# Fitting a minibinder to a universal stress protein

Our surface was a patch on a universal stress protein from Burkholderiales: an exposed strand flanked by helices, where acidic side chains lay beside nonpolar ones. A 64-residue minibinder covered it.

The target: MYKRILVPTDGSEITQRAVATAVTLAKQFGAEVFTLSVKDPYPYSAMSEMQPTLPQEFLDAQERVAAKNVSAVKDACAAQGVACTGHTVESVSVWEAIVDYAKQHQVDLIVMASHGRRGVQALLLGSETNRVLTHSTVPVLVVR

The starting binder: SEEIARAAIRRLVKDVEKIILVEKEDENTFVFVVKTKSGKTLKYRVTISENGKHKYWELLSEEN

A model of the two together, with the target as the first chain:
Amino acid sequence: MYKRILVPTDGSEITQRAVATAVTLAKQFGAEVFTLSVKDPYPYSAMSEMQPTLPQEFLDAQERVAAKNVSAVKDACAAQGVACTGHTVESVSVWEAIVDYAKQHQVDLIVMASHGRRGVQALLLGSETNRVLTHSTVPVLVVR
Amino acid sequence: SEEIARAAIRRLVKDVEKIILVEKEDENTFVFVVKTKSGKTLKYRVTISENGKHKYWELLSEEN
Repeated sequence: MYKRILVPTDGSEITQRAVATAVTLAKQFGAEVFTLSVKDPYPYSAMSEMQPTLPQEFLDAQERVAAKNVSAVKDACAAQGVACTGHTVESVSVWEAIVDYAKQHQVDLIVMASHGRRGVQALLLGSETNRVLTHSTVPVLVVR
Repeated sequence: SEEIARAAIRRLVKDVEKIILVEKEDENTFVFVVKTKSGKTLKYRVTISENGKHKYWELLSEEN
């Protein structure tokens, strides 16, 4: 039980706690870790008014953040001898991408932060975490 | 499709000079070699979900 653990990450401090938890559990269970770096959507309203093509500064920032986030999780896994597979996702629906990814990779546990980068200082669950809890067919461990 | 995956690479990578399909692993999974104007060579696996809503990618290698 718990052999394939998914931990989504956006690089925030709270998701780093979720990553640490997932790696610890994976070490304890002899499980492998899957991480999914979630890309912030581009603000399309600004695009339609100003430029039809994506701004290079936005593309540069997204590339660096995505690579950094995946590398951080892989490094944490490697430090504990835990196998880790990492992907980045672009999606119109982040919670759905997480649930579908879990199904595709036969994940048996999702470890998530209570909120992401945008949910600063909230005591309530972030909208993405709440949606994953509602729609997941596998256990979800929420890290506060 | 391959065209959708190429578009995802162009959104992901700065200053793309060339995108070369090196393998189609299945109907929704494509491996590209991407060459940038700065001289980087990157290799990506891009997977498009069956419903088309999500695009996943994995950096396989990077050479300067």

Nothing here was measured; every structure and every effect on binding came from a computer model's predictions. Each mutant carried one or two swaps in the binder, made on the best design so far and compared with it.

## 1. Positions 53 and 54

We began with K to R at position 53 and H to V at position 54, both in a loop. K53 formed a salt bridge with target E96, while H54 lay against target E96 and A97 and hydrogen-bonded to S91 and D100.

Predicted affinity decreased sharply, and the mutant could not be reliably placed on the target. Valine cannot make histidine's side-chain hydrogen bonds, but either swap might have been responsible.

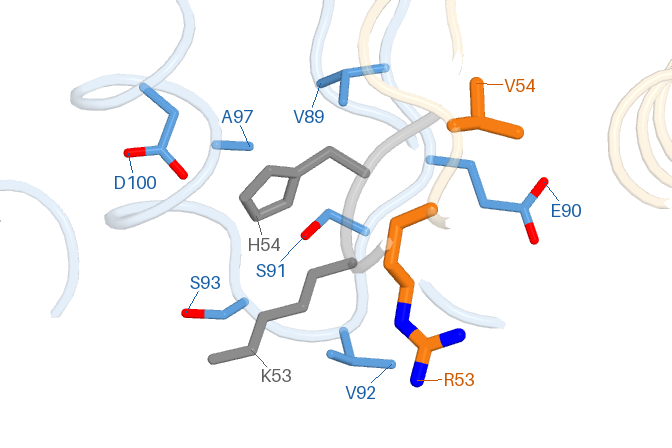
K to R at position 53 and H to V at position 54, overlaid on the earlier pose, with old side chains gray, new ones orange and target residues, including S91 and D100, blue. Only one of the repeated predictions is pictured each time, with dashes for its possible hydrogen bonds; some don't hold up in repeat predictions, and the text doesn't count them.

## 2. Position 11

Next came R to E at position 11, in the binder's helix. R11 touched target L54 and formed a salt bridge with target E90.

The mutant underperformed in silico, and its placement was uncertain. Plausibly, an attraction to E90 had become a repulsion.

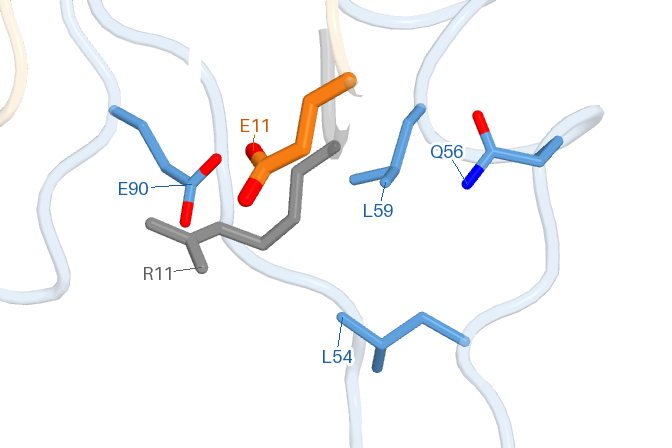
R to E at position 11, near target L54 and E90.

## 3. Positions 10 and 56

Here we had R to Y at position 10 and Y to F at position 56. Helix residue R10 had no lasting partner. Strand residue Y56 rested on target L36, V89 and Y101 and hydrogen-bonded to the backbone of A97.

Predicted affinity was essentially unchanged, and neither swap was kept. Y10 found no partner either. F56 lost the hydrogen bond but added target H87 and D100, perhaps an even trade.

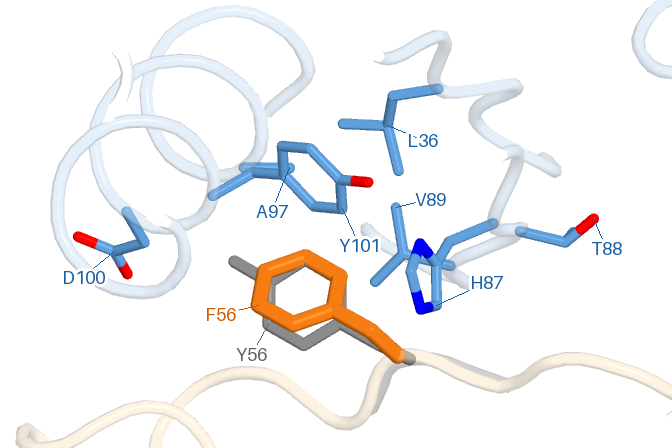
Y to F at position 56, among target L36, V89 and Y101.

## 4. Positions 11 and 58

This mutant combined R to Y at position 11 with E to N at position 58. R11 paired with target E90, while strand residue E58 only grazed target G86 and H87.

Together they were expected to hurt. Y11 met target Y42, and N58 touched H87 and hydrogen-bonded to the backbone of G86. Those gains apparently did not repay the lost salt bridge.

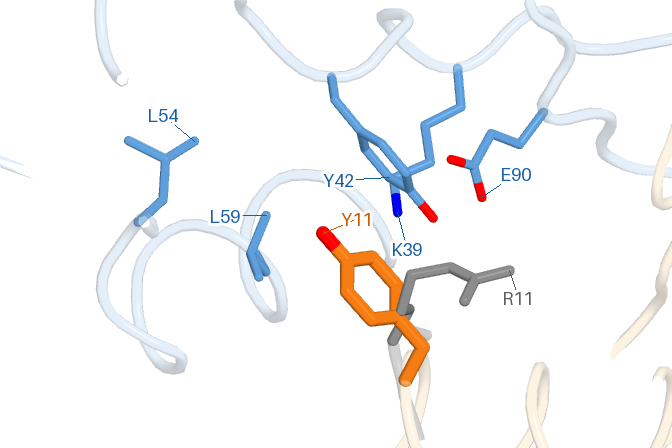
R to Y at position 11, with target Y42 and E90.

## 5. Position 54

Then came H to Q at position 54, replacing only the ring that hydrogen-bonded to target S91 and D100.

The mutant underperformed badly in silico, with no dependable binding arrangement. Glutamine can hydrogen-bond too, so the ring's shape probably mattered.

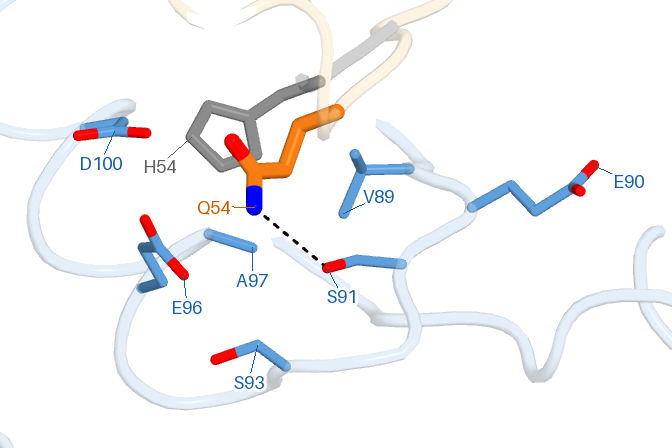
H to Q at position 54, beside target S91 and D100.

## 6. Positions 54 and 55

H to M at position 54 came with K to Y at position 55. Next to the histidine's bonds to target S91 and D100, K55 paired backbone to backbone with target E90.

A large decrease in predicted affinity followed, and no trustworthy complex emerged. Methionine likely suited the polar site poorly, though the tyrosine's share was unknown.

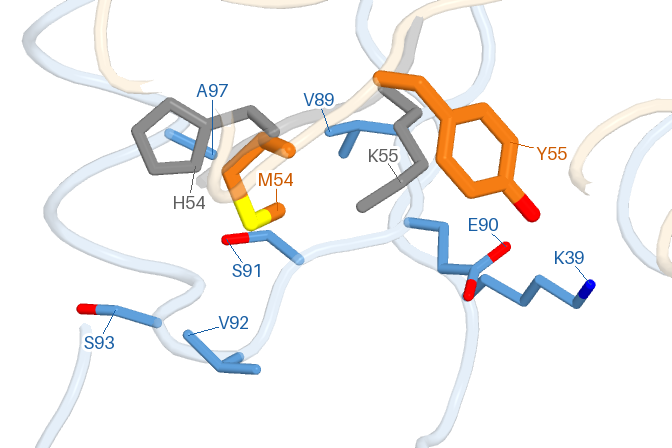
H to M at position 54 and K to Y at position 55, overlaid on the earlier pose near target E90 and S91.

## 7. Positions 12 and 57

We moved to L to V at position 12 and W to E at position 57. Helix residue L12 brushed target K39 and E63. Strand residue W57 covered target K39, T88, V89 and E90, pairing its backbone with T88.

These swaps were expected to hurt greatly, and the binder's position became uncertain. Putting an acid near E90 may have contributed, but neither swap was tested alone.

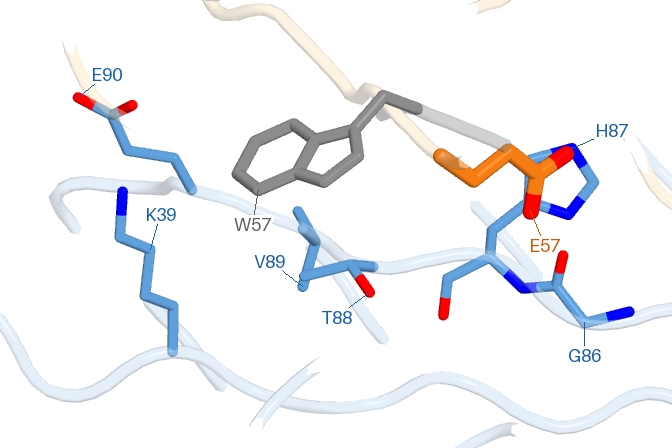
W to E at position 57, overlaid on the earlier pose by target K39, T88 and E90.

## 8. Position 54

H to A at position 54 trimmed the partner of target S91 and D100 to a methyl group.

Predicted affinity decreased steeply, leaving no convincing fit. Together with the glutamine result, this suggested that histidine supplied both packing and well-aimed hydrogen bonds.

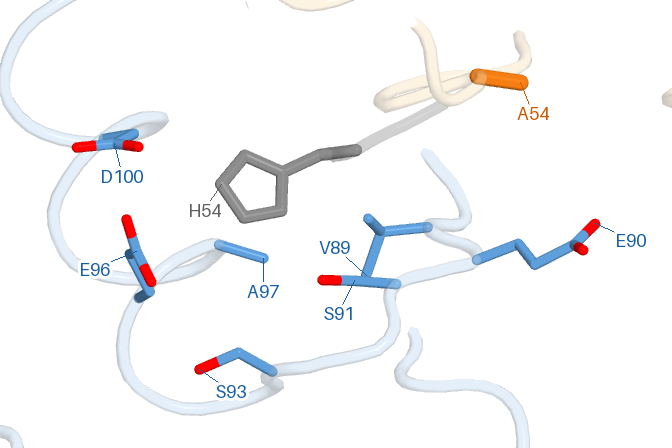
H to A at position 54, overlaid on the earlier pose beside target S91 and D100.

## 9. Positions 12 and 48

Still on the starting design, we saw L to F at position 12 and I to V at position 48. L12 scarcely reached target K39 and E63, and strand residue I48 made no consistent contact.

This mutant outperformed the start in silico, and both swaps were carried forward. F12 settled against target K39, P41, L59 and E90, while binder W57 stopped packing against target T88, V89 and E90. V48 stayed out of the interface, making the larger ring at position 12 the likelier, though unproven, cause.

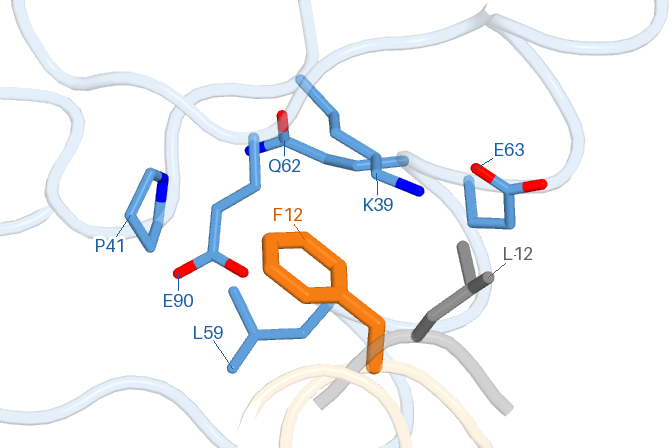
L to F at position 12, among target K39, P41, L59 and E90.

## 10. Position 57

Next was W to A at position 57. By now the tryptophan leaned on target K39 and E63, its backbone still bonded to target T88.

Predicted affinity increased, and the swap stayed. A57 kept the backbone bond, and binder R11 gained packing against target E90, although binder F12 lost target K39, L59 and E90. Perhaps a small, neutral residue relieved crowding without bringing glutamate's charge.

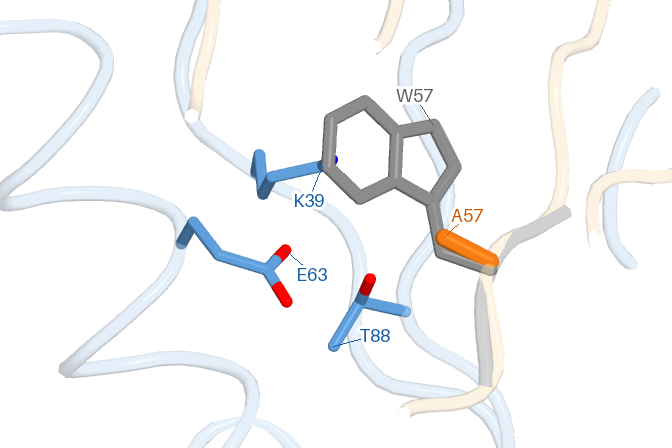
W to A at position 57, with target K39, E63 and T88.

## 11. Positions 13 and 14

In the loop after the helix came V to A at position 13 and K to N at position 14. V13 made a backbone hydrogen bond with target Q56, and K14 formed a salt bridge with target E57 and touched D60.

The pair was expected to hurt severely. A13 lost its hold, and N14 retained only D60. Losing both polar links to this acidic target helix was a likely cause.

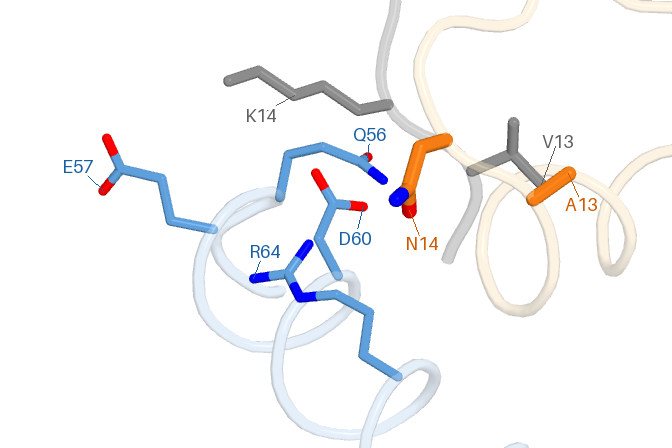
V to A at position 13 and K to N at position 14, facing target Q56, E57 and D60.

## 12. Position 11

R to Y at position 11 returned, this time alone. R11 now lay against target L59, formed its salt bridge with E90 and made a backbone hydrogen bond with Q56.

In silico, the mutant underperformed by a wide margin. Y11 touched target K39 and E90, but aromatic packing seemed a poor substitute for the charge pair.

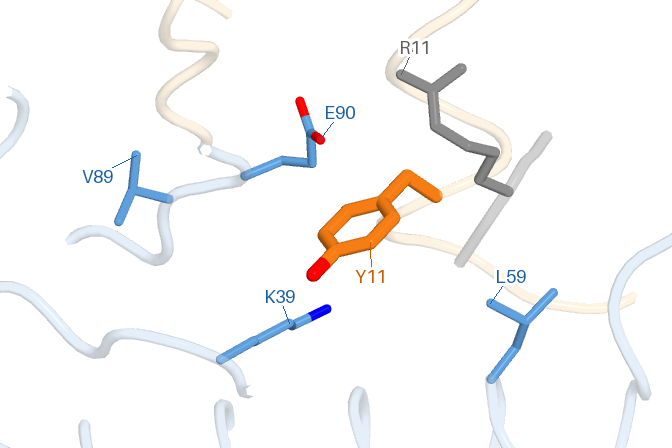
R to Y at position 11, near target K39 and E90.

## 13. Positions 11 and 58

R to M at position 11 was joined by E to R at position 58. R11 engaged target Q56, L59 and E90, and E58 rested on target H87.

Predicted affinity decreased greatly, and the model could not settle on a complex. That fitted a need for positive charge at position 11, although R58 may also have contributed.

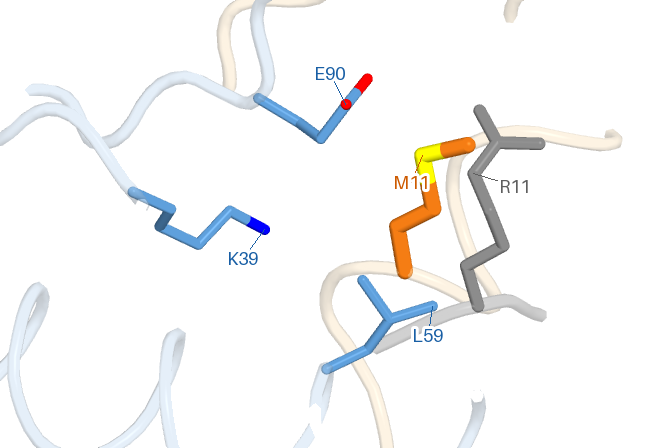
R to M at position 11, near target L59 and E90.

## 14. Positions 53 and 56

Two familiar swaps met: K to R at position 53 and Y to F at position 56. K53 paired with target E96. Y56 touched target L36, H87, V89 and Y101 and hydrogen-bonded to the backbone of A97.

The combination was expected to help and became the best design so far. R53 formed salt bridges with target E96 and D100, while F56 gave up the hydrogen bond and added target D100, Q104 and H105. Either gain could explain the result. In hindsight, the first mutant probably suffered from losing H54.

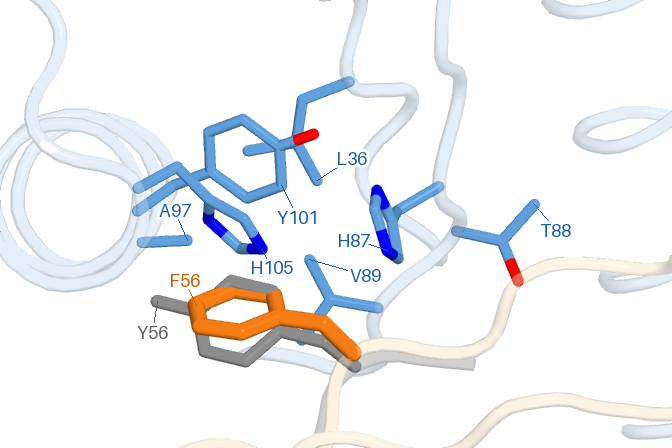
Y to F at position 56, among target L36, H87, Y101 and H105.

## 15. Positions 14 and 55

We then had K to Y at position 14 and K to M at position 55. K14 lay against target D60, and K55 only skimmed target T88 and V89.

The mutant underperformed in silico. Y14 touched target Q56 and D60, M55 remained marginal, and binder V13 lost its bond to Q56. Removing positive charges near an acidic surface may have been the cost.

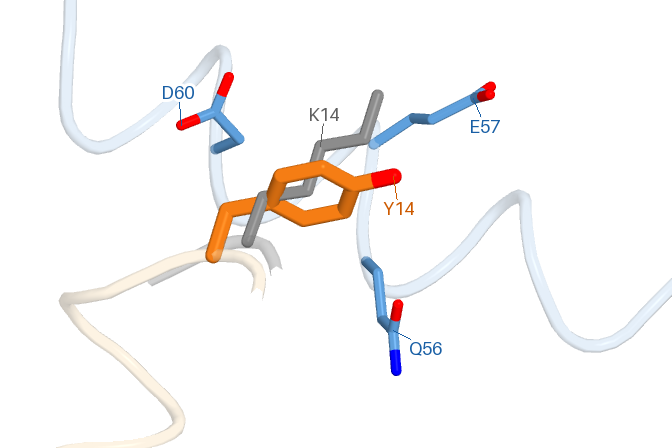
K to Y at position 14, facing target Q56, E57 and D60.

## 16. Positions 10 and 12

This mutant carried R to S at position 10 and F to H at position 12. R10 made a backbone hydrogen bond with target Q56, and F12 sat against target L59 and E63.

Predicted affinity decreased, so neither swap stayed. S10 hardly reached Q56, and H12 hydrogen-bonded to target K39 and E63 but left L59. The new polar bonds apparently did not offset the losses.

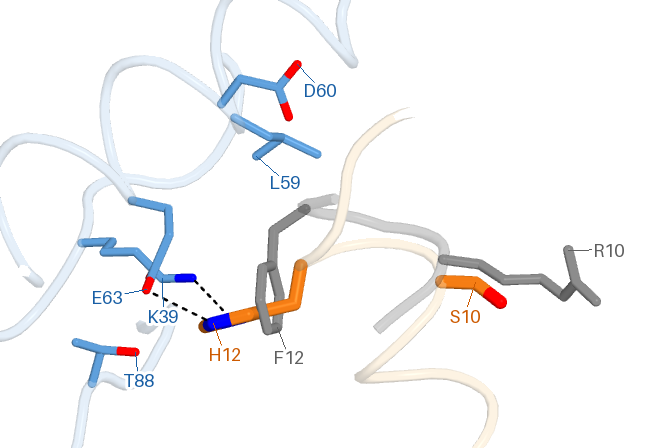
R to S at position 10 and F to H at position 12, with target K39, L59 and E63.

## What this target wanted

Mutant 14 was the overall best. Carrying F12, V48, R53, F56 and A57, it far outperformed the start in silico, with a confidently modelled interface.

Its sequence: SEEIARAAIRRFVKDVEKIILVEKEDENTFVFVVKTKSGKTLKYRVTVSENGRHKFAELLSEEN

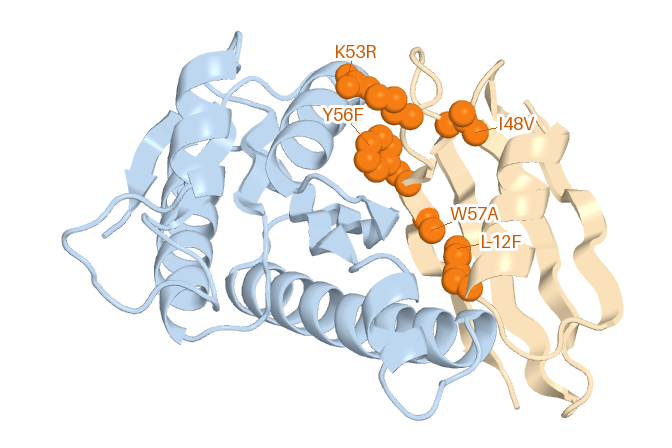
The whole final complex, with the target pale blue, the binder pale orange and side chains that differ from the start as orange spheres.

The predictions favored histidine at binder position 54, hydrogen-bonded to target S91 and D100, and positive side chains facing the target's acids: arginine at 11 for E90, arginine at 53 for E96 and D100, and lysine at 14 near D60. They also favored designs with phenylalanine at 12, against target L59, and at 56, against target L36, V89 and Y101. The evidence for positions 12, 14, 53 and 56 came only from paired swaps. At position 57, alanine and its backbone bond to target T88 were enough.

The predictions argued against replacing binder H54 or R11 and, less directly, against an acid at position 57, a polar ring at position 12, or loosening the backbone bonds to target Q56.